A nanobody against a putative SAM-dependent methyltransferase

The nanobody covered a mostly helical surface of a putative SAM-dependent methyltransferase from Desulfitobacteriaceae, bordered by a short stretch of strand and nearby loops. All structures and binding effects described here were predicted by computer, and none was measured in a laboratory.

Target sequence: MTFSLTLGPRLQSVASLVPLGARLGDIGTDHAYLPIALVEGRKITQAVAVDVHEGPFQSALAAVKLRRLEEVIDVRFGDGLKPLKAGEVDVLTLAGMGGKTMLEIFKARPEVLDFVTDLIVQPQGGEGAVRLSLLNSRWLLKTEQLIKEEERIYTVMAFSREEGCNLADLTLMKDVWYQRLSSRILEGTRSAEYQTIIDKLVWHFGPLILEEHSNLLQENLADYCVMLKRRLEQMKQSNKSETLERIKEVSEELALVEGIIEWQ

Starting nanobody: QVQLVESGGGLVQAGGTLKLSCAASGSGSDFLVFAWYRQAPGKQRELVASINRFDFIKYADSVKGRFTISKDNAENTLYLRMNSLKPEDTAVYYCKAIHRLRGSIYAYWGQGTQVTVSS

Structure prediction before any mutation:
């Protein structure tokens, strides 16, 4: 089915991952375009749309009314999962917010999550923390992908209670990188130290994404290298010993990211 | 859909040897990782050994030097050769595969095969 609405690539990716027939809660809905597109596309029949900010809440109400969907899309004002009753939704979408904020939202109403079978998330920062926290709470990573929108690269992830990779599965895939990157270890770096940096990088970029060899991954890795080089340049203008230790750490991380790029 | 069928379990005396097999099927499958897991009564399922598509291998510390994982890519079959078996190795052994299908990554489990090591 082709969507008739003009969702941007980022929200279209989130929409594509929502299961057919989902009882959807869209958290941080903004204009409610995601639930509107899903109902009009007949992927779902009803939704709850939540926003904590007055402007976005009013925009969502207006959009739903304009589309004549008030009877099936319930727009609520409130913080995260607080306006939801346990059991009324079985799928949650959270897009366009920081990873730390997502985790706080999940922690606030665990009883709502008890009835949820799928989470589709698009964090803006803290991607590794989101992966690890959900995997440690026995969510399964069903898929993860990179999406480019207006010259920015975003990560979209789908988690399920029923199907996907658990933490142990993804750790098997992560640990391959210790051997793959062994030639990139800077002199004097201990095994445990470089493994910690590799773990950070793999959870940051995505253990499944790193195996896909995509052009967006190459762009994402290159951007990360530019960021590290700028950080190194700024740090080298300082003569404090604490800064020298950080220079070593960032240099080690840069060498490892360059190794990931070379391996691709 | 991937199907995994284990065989080769049984009863063996301590110090003995068993070879487990796991036949994997699935048209158009792109297998990324194969693994053996085991679950003893009252305990959580634990990794025993894994091998990826690049022949990178990992063993649990408890089985290093005694167990050998291997695969036959032509027959899509995973093996676990278990030497110097101990009563502590008694468990149901499960085959697991991680594969890509149409852009998605899936994990599948076999039904398991019982290994019992008598003292």

Residues are numbered sequentially along each chain, with no antibody numbering scheme. In the starting model, the binder's Val33, Leu47 and Ser50 gathered around target Leu172, while its Lys58 and Lys96 formed salt bridges with target Asp175 and Asp169, respectively. Each mutant was compared with its parent, the best design up to that point.

With isoleucine in place of Phe56 in CDR2, predicted binding weakened. The phenylalanine had rested against Val176 and Gln179 on a target helix. The mutant could not be placed confidently, so I can only suggest that a shorter, β-branched side chain fitted that surface less well.

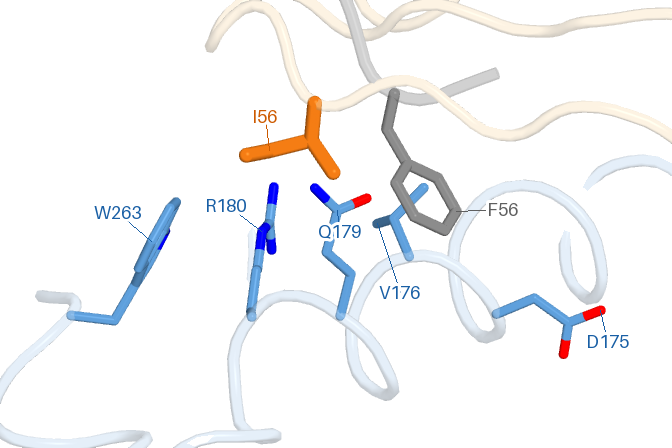
Isoleucine (orange) in place of Phe56 (gray), with target residues including Val176 and Gln179 in blue. These views use one predicted model apiece and draw its polar contacts as dashes; the discussion ignores those that don't recur across predictions.

Relative to the parent, glutamine in place of Arg100 in CDR3 made for a far poorer predicted binder. The arginine had only grazed target Glu212, and the mutant had no reliable pose. Losing a positive charge near an acidic residue may have mattered, but so light a contact hardly explains so large a drop.

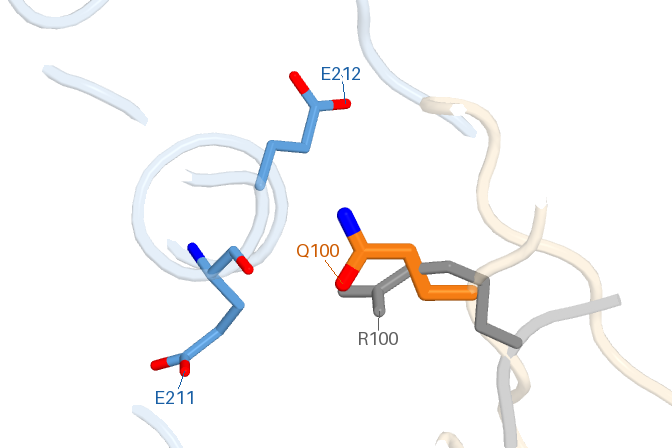
Glutamine in place of Arg100, with target Glu211 and Glu212.

My read on tryptophan in place of Phe56 was a probable loss in predicted affinity. Again the model gave no trustworthy arrangement to replace the packing on target Val176 and Gln179. The larger ring may have been hard to accommodate, suggesting that shape mattered here as well as hydrophobicity.

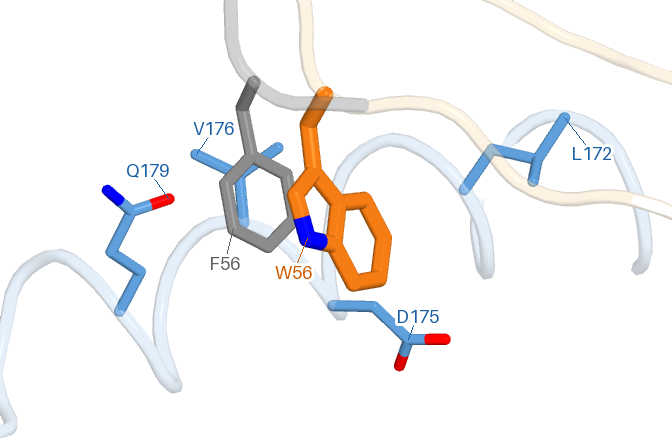
Tryptophan in place of Phe56, with target Leu172, Asp175, Val176 and Gln179.

The mutant with alanine in place of Val33, leucine in place of Phe54 and alanine in place of Gly103 was worth a look because it impaired modelled binding. In the parent, Val33 lay against target Leu172, Phe54 against Trp263, and Gly103 just reached Thr143. With an uncertain pose and three simultaneous mutations, no single one could be blamed.

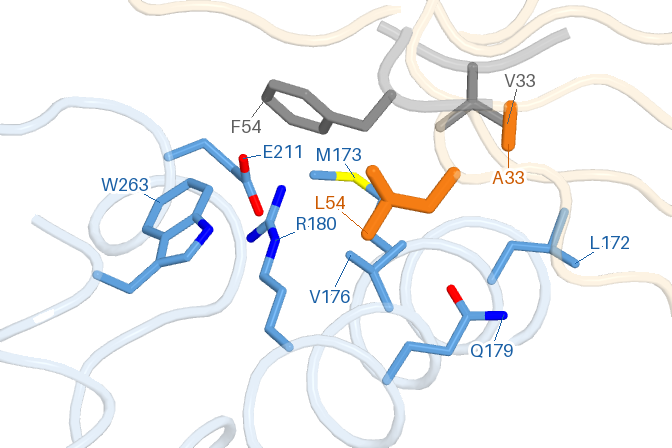
Leucine in place of Phe54 and alanine in place of Val33, with target residues including Leu172 and Trp263.

Phenylalanine in place of Asn52 in CDR2 gave what was predicted to be a far better binder than the parent. The asparagine had scarcely reached target Val176, whereas the ring packed against Met173, Val176 and Glu211. Nearby, binder Arg53 gained a salt bridge to Glu211, and Lys58 settled against target Leu172. I inferred that a large nonpolar side chain covered a hydrophobic patch the small amide had left open. This mutant became the parent.

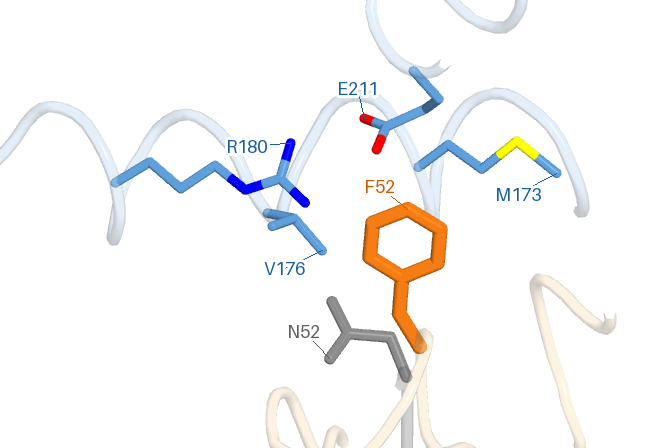
Phenylalanine in place of Asn52, with target Met173, Val176, Arg180 and Glu211.

With methionine in place of Phe52, predicted binding held steady. Methionine reached the same target residues, Met173, Val176 and Glu211, so an aromatic ring seemed unnecessary. Binder Phe54 picked up packing on target Trp263, while Val33 lost its contact with Leu172. The parent kept its phenylalanine.

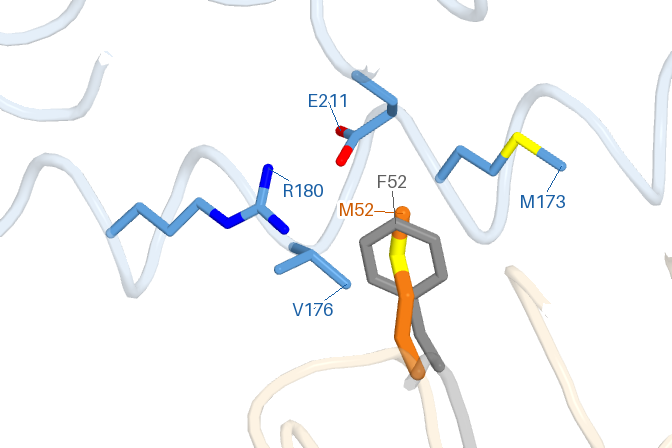
Methionine in place of Phe52, with target Met173, Val176, Arg180 and Glu211.

Compared with the parent, isoleucine in place of Val33, tyrosine in place of Arg53 and aspartate in place of Phe54 together improved predicted binding. Arg53 had paired with target Glu211 but also sat close to the like charge of target Arg180. Tyrosine removed that charge, packed on Glu211 and hydrogen-bonded to Glu211 and His213. Asp54 formed a salt bridge with Arg180, where Phe54 had held no consistent contact.

In CDR1, Ile33 kept the valine's contact with target Met173 but not with Leu172. Binder Leu32 also lost Met173, and Phe52 lost Glu211. Better charge matching around Arg180 was a plausible reason for the gain, though this mutant could not apportion the credit. All three mutations were carried forward.

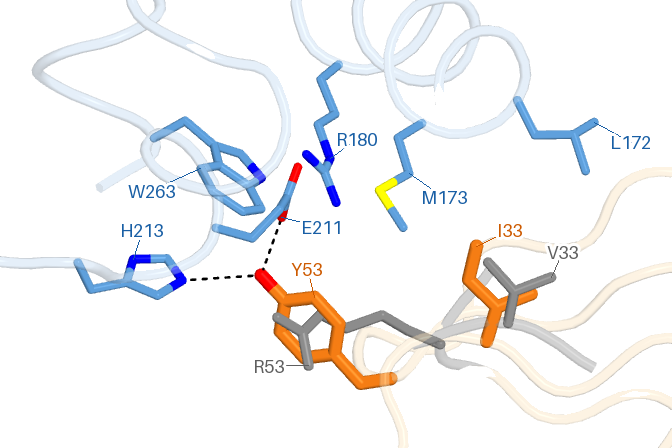
Tyrosine in place of Arg53 and isoleucine in place of Val33, with target residues including Met173, Arg180, Glu211 and His213.

For leucine in place of Phe52, I read the prediction as probably no real difference. In this parent the ring touched target Leu172, Met173 and Val176, and leucine retained only Val176. Nonpolar cover of that valine may have been enough, since phenylalanine, methionine and leucine all provided it. Phe52 stayed.

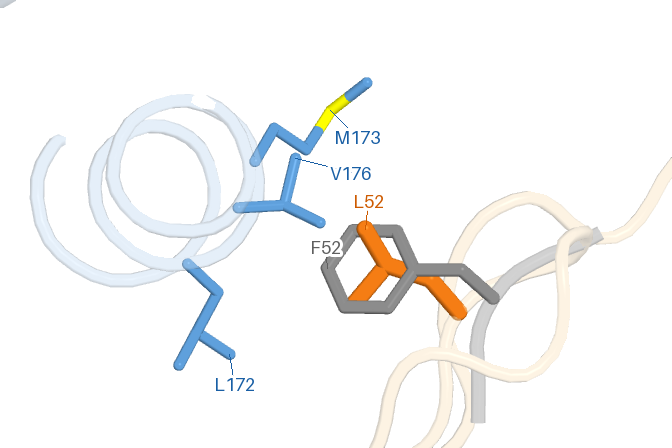
Leucine in place of Phe52, with target Leu172, Met173 and Val176.

Arginine in place of Tyr53, leucine in place of Phe56 and valine in place of Ile98 deserved a look because together they left predicted binding about where it was. Arg53 only brushed target Glu211 and His213, without the tyrosine's hydrogen bonds. Leu56 packed on Arg180 instead of Val176 and Gln179, and Val98 traded packing on Cys165 for glancing contacts with Cys165, Asp169 and Met173. The looser contacts did not explain the unchanged result, and the parent was retained.

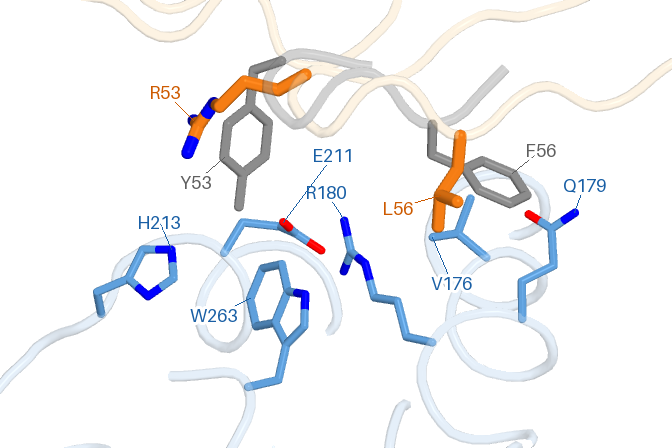
Arginine in place of Tyr53 and leucine in place of Phe56, with target residues including Val176, Arg180, Glu211 and His213.

Phenylalanine in place of Ser104 in CDR3 was likely a better binder than the parent, by prediction. The serine had packed on target Lys142 and hydrogen-bonded to Thr143. The ring gave up that bond but lay against both residues and extended to Leu17, and binder Ile105 gained contact with target Met173. Added nonpolar burial apparently outweighed the losses, which included Tyr53's bond to target His213 and Tyr106's packing on target Glu163. This became the new parent.

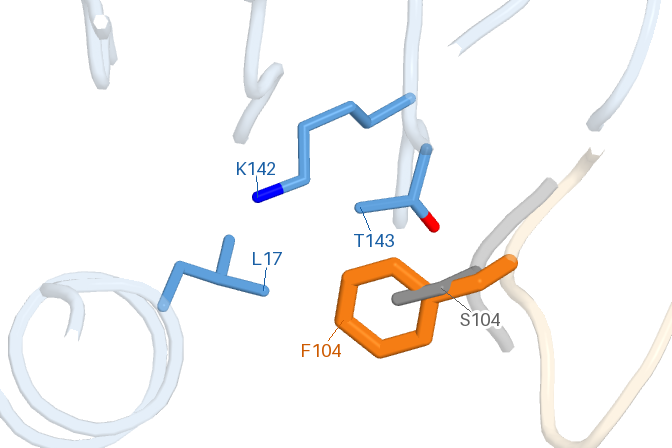
Phenylalanine in place of Ser104, with target Leu17, Lys142 and Thr143.

With leucine in place of Asp54, modelled binding weakened. The salt bridge to target Arg180 disappeared, and leucine found no stable partner. Binder Tyr53 and Arg100 also lost their hydrogen bonds to target Glu211, and Arg100 its packing on Glu212. New contacts from Ile33 to target Asp169 and Ile105 to Gly164 evidently did not compensate. This single mutation supported a role for the acid, perhaps in steadying its neighbours too, and Asp54 was kept.

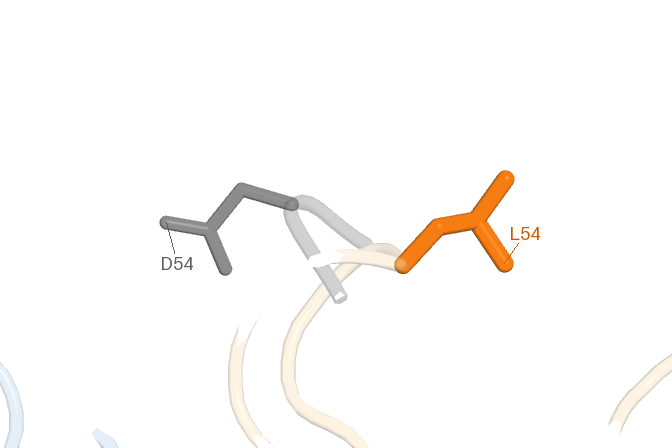
Leucine in place of Asp54, with the parent laid onto the new pose and no target residue near enough to draw.

Against the parent, valine in place of Ala107 in CDR3 gave an equivalent predicted binder. Alanine had skimmed target Gly164 and Asp169, and valine added only a light touch on Cys165. Elsewhere, binder Ile105 exchanged target Met173 for Gly164, and Lys58 packed on Leu172. The position seemed too peripheral for a little extra bulk to matter, and alanine remained.

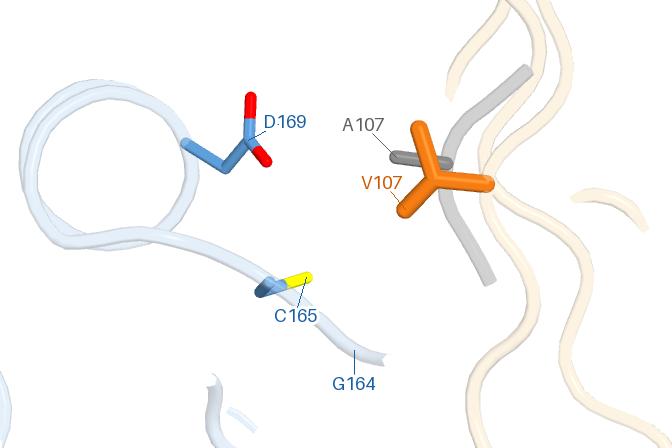
Valine in place of Ala107, with target Gly164, Cys165 and Asp169.

My reading of tyrosine in place of Lys58, asparagine in place of Arg100 and tyrosine in place of Phe104 was a large loss in predicted affinity. In the parent, Lys58 paired with target Asp175, Arg100 bridged to Glu212 and bonded to the Glu211 backbone, and Phe104 covered Leu17, Lys142 and Thr143. The mutant had no dependable pose. I suspected the loss of Arg100, given the glutamine result, but the other mutations could have contributed.

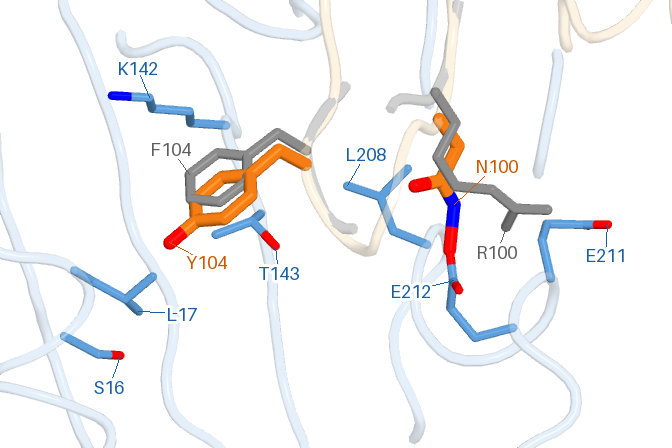
Tyrosine in place of Phe104 and asparagine in place of Arg100, with target residues including Leu17, Lys142, Glu211 and Glu212.

Glutamine in place of Lys58 merited a look because it did not appreciably move predicted binding. The salt bridge to target Asp175 gave way to faint contacts with Leu172 and Asp175. That ion pair apparently contributed little, as is common when water competes for the charges. The parent stayed unchanged.

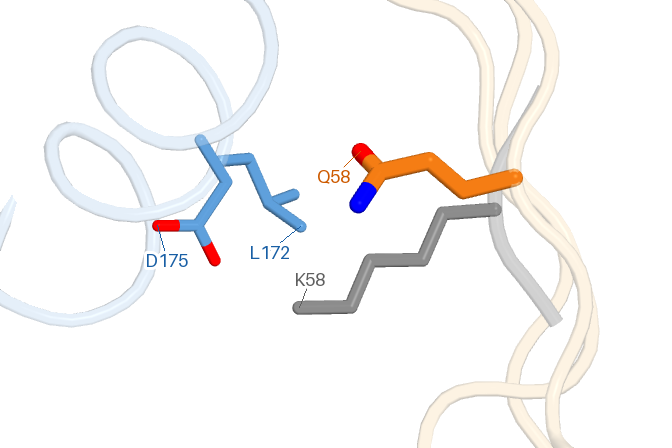
Glutamine in place of Lys58, with target Leu172 and Asp175.

Histidine in place of Lys96, asparagine in place of Phe104 and tyrosine in place of Ala107 gave a binder expected to be far poorer than the parent. His96 made a hydrogen bond to target Asp169 where lysine had made a salt bridge, and Asn104 kept none of the ring's packing. Tyr107 bonded to the target's Lys142 backbone and packed on Gly164 and Cys165, while binder Tyr37 and Ile33 also gained contacts. However, Ile98 lost target Cys165, Arg100 its bridge to Glu212, and Gly103 its backbone bond to Thr143. CDR3's hold seemed broadly disturbed, though no one mutation could be singled out.

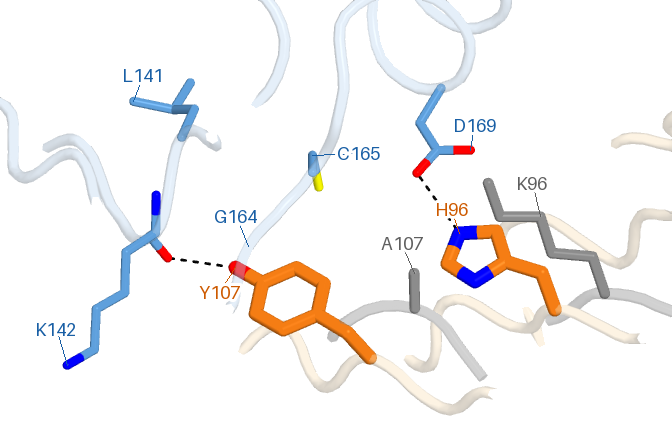
Tyrosine in place of Ala107 and histidine in place of Lys96, with target residues including Lys142, Gly164, Cys165 and Asp169.

The best design overall was the parent that combined Ile33, Phe52, Tyr53, Asp54 and Phe104. It was predicted to bind far better than the starting nanobody, with a confidently modelled interface.

Final nanobody: QVQLVESGGGLVQAGGTLKLSCAASGSGSDFLIFAWYRQAPGKQRELVASIFYDDFIKYADSVKGRFTISKDNAENTLYLRMNSLKPEDTAVYYCKAIHRLRGFIYAYWGQGTQVTVSS

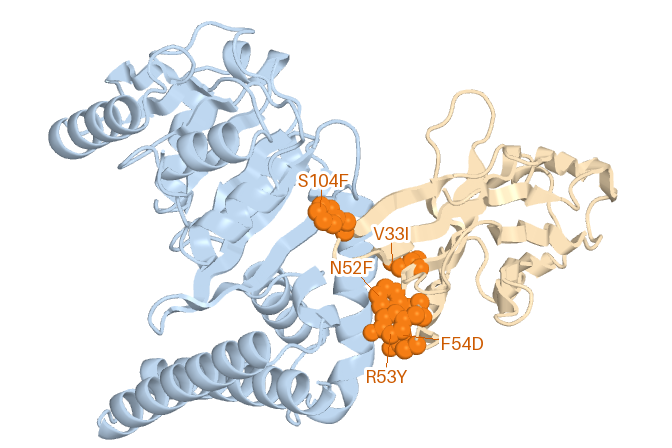
The final complex, with the target in pale blue, the binder in pale orange and side chains that differ from the start as orange spheres.

The predictions favored nonpolar cover on two parts of this target. Over Met173 and Val176, binder position 52 suited phenylalanine, methionine or leucine, with Ile33 alongside on Leu172 and Met173. Over Leu17, Lys142 and Thr143, position 104 suited phenylalanine, flanked by backbone hydrogen bonds from Gly103 and Ile105. Phe56 served well on target Val176 and Gln179, and leucine was tolerated there in one combination.

Among charged positions, the models favored aspartate at 54 facing target Arg180 and arginine at 100 facing Glu212. Lys96 on target Asp169 and Tyr53 on Glu211 were retained but never tested alone, while the charge at 58 looked dispensable. The predictions argued against small polar residues at 52 and 104, isoleucine or tryptophan at 56, leucine at 54, and a neutral amide at 100.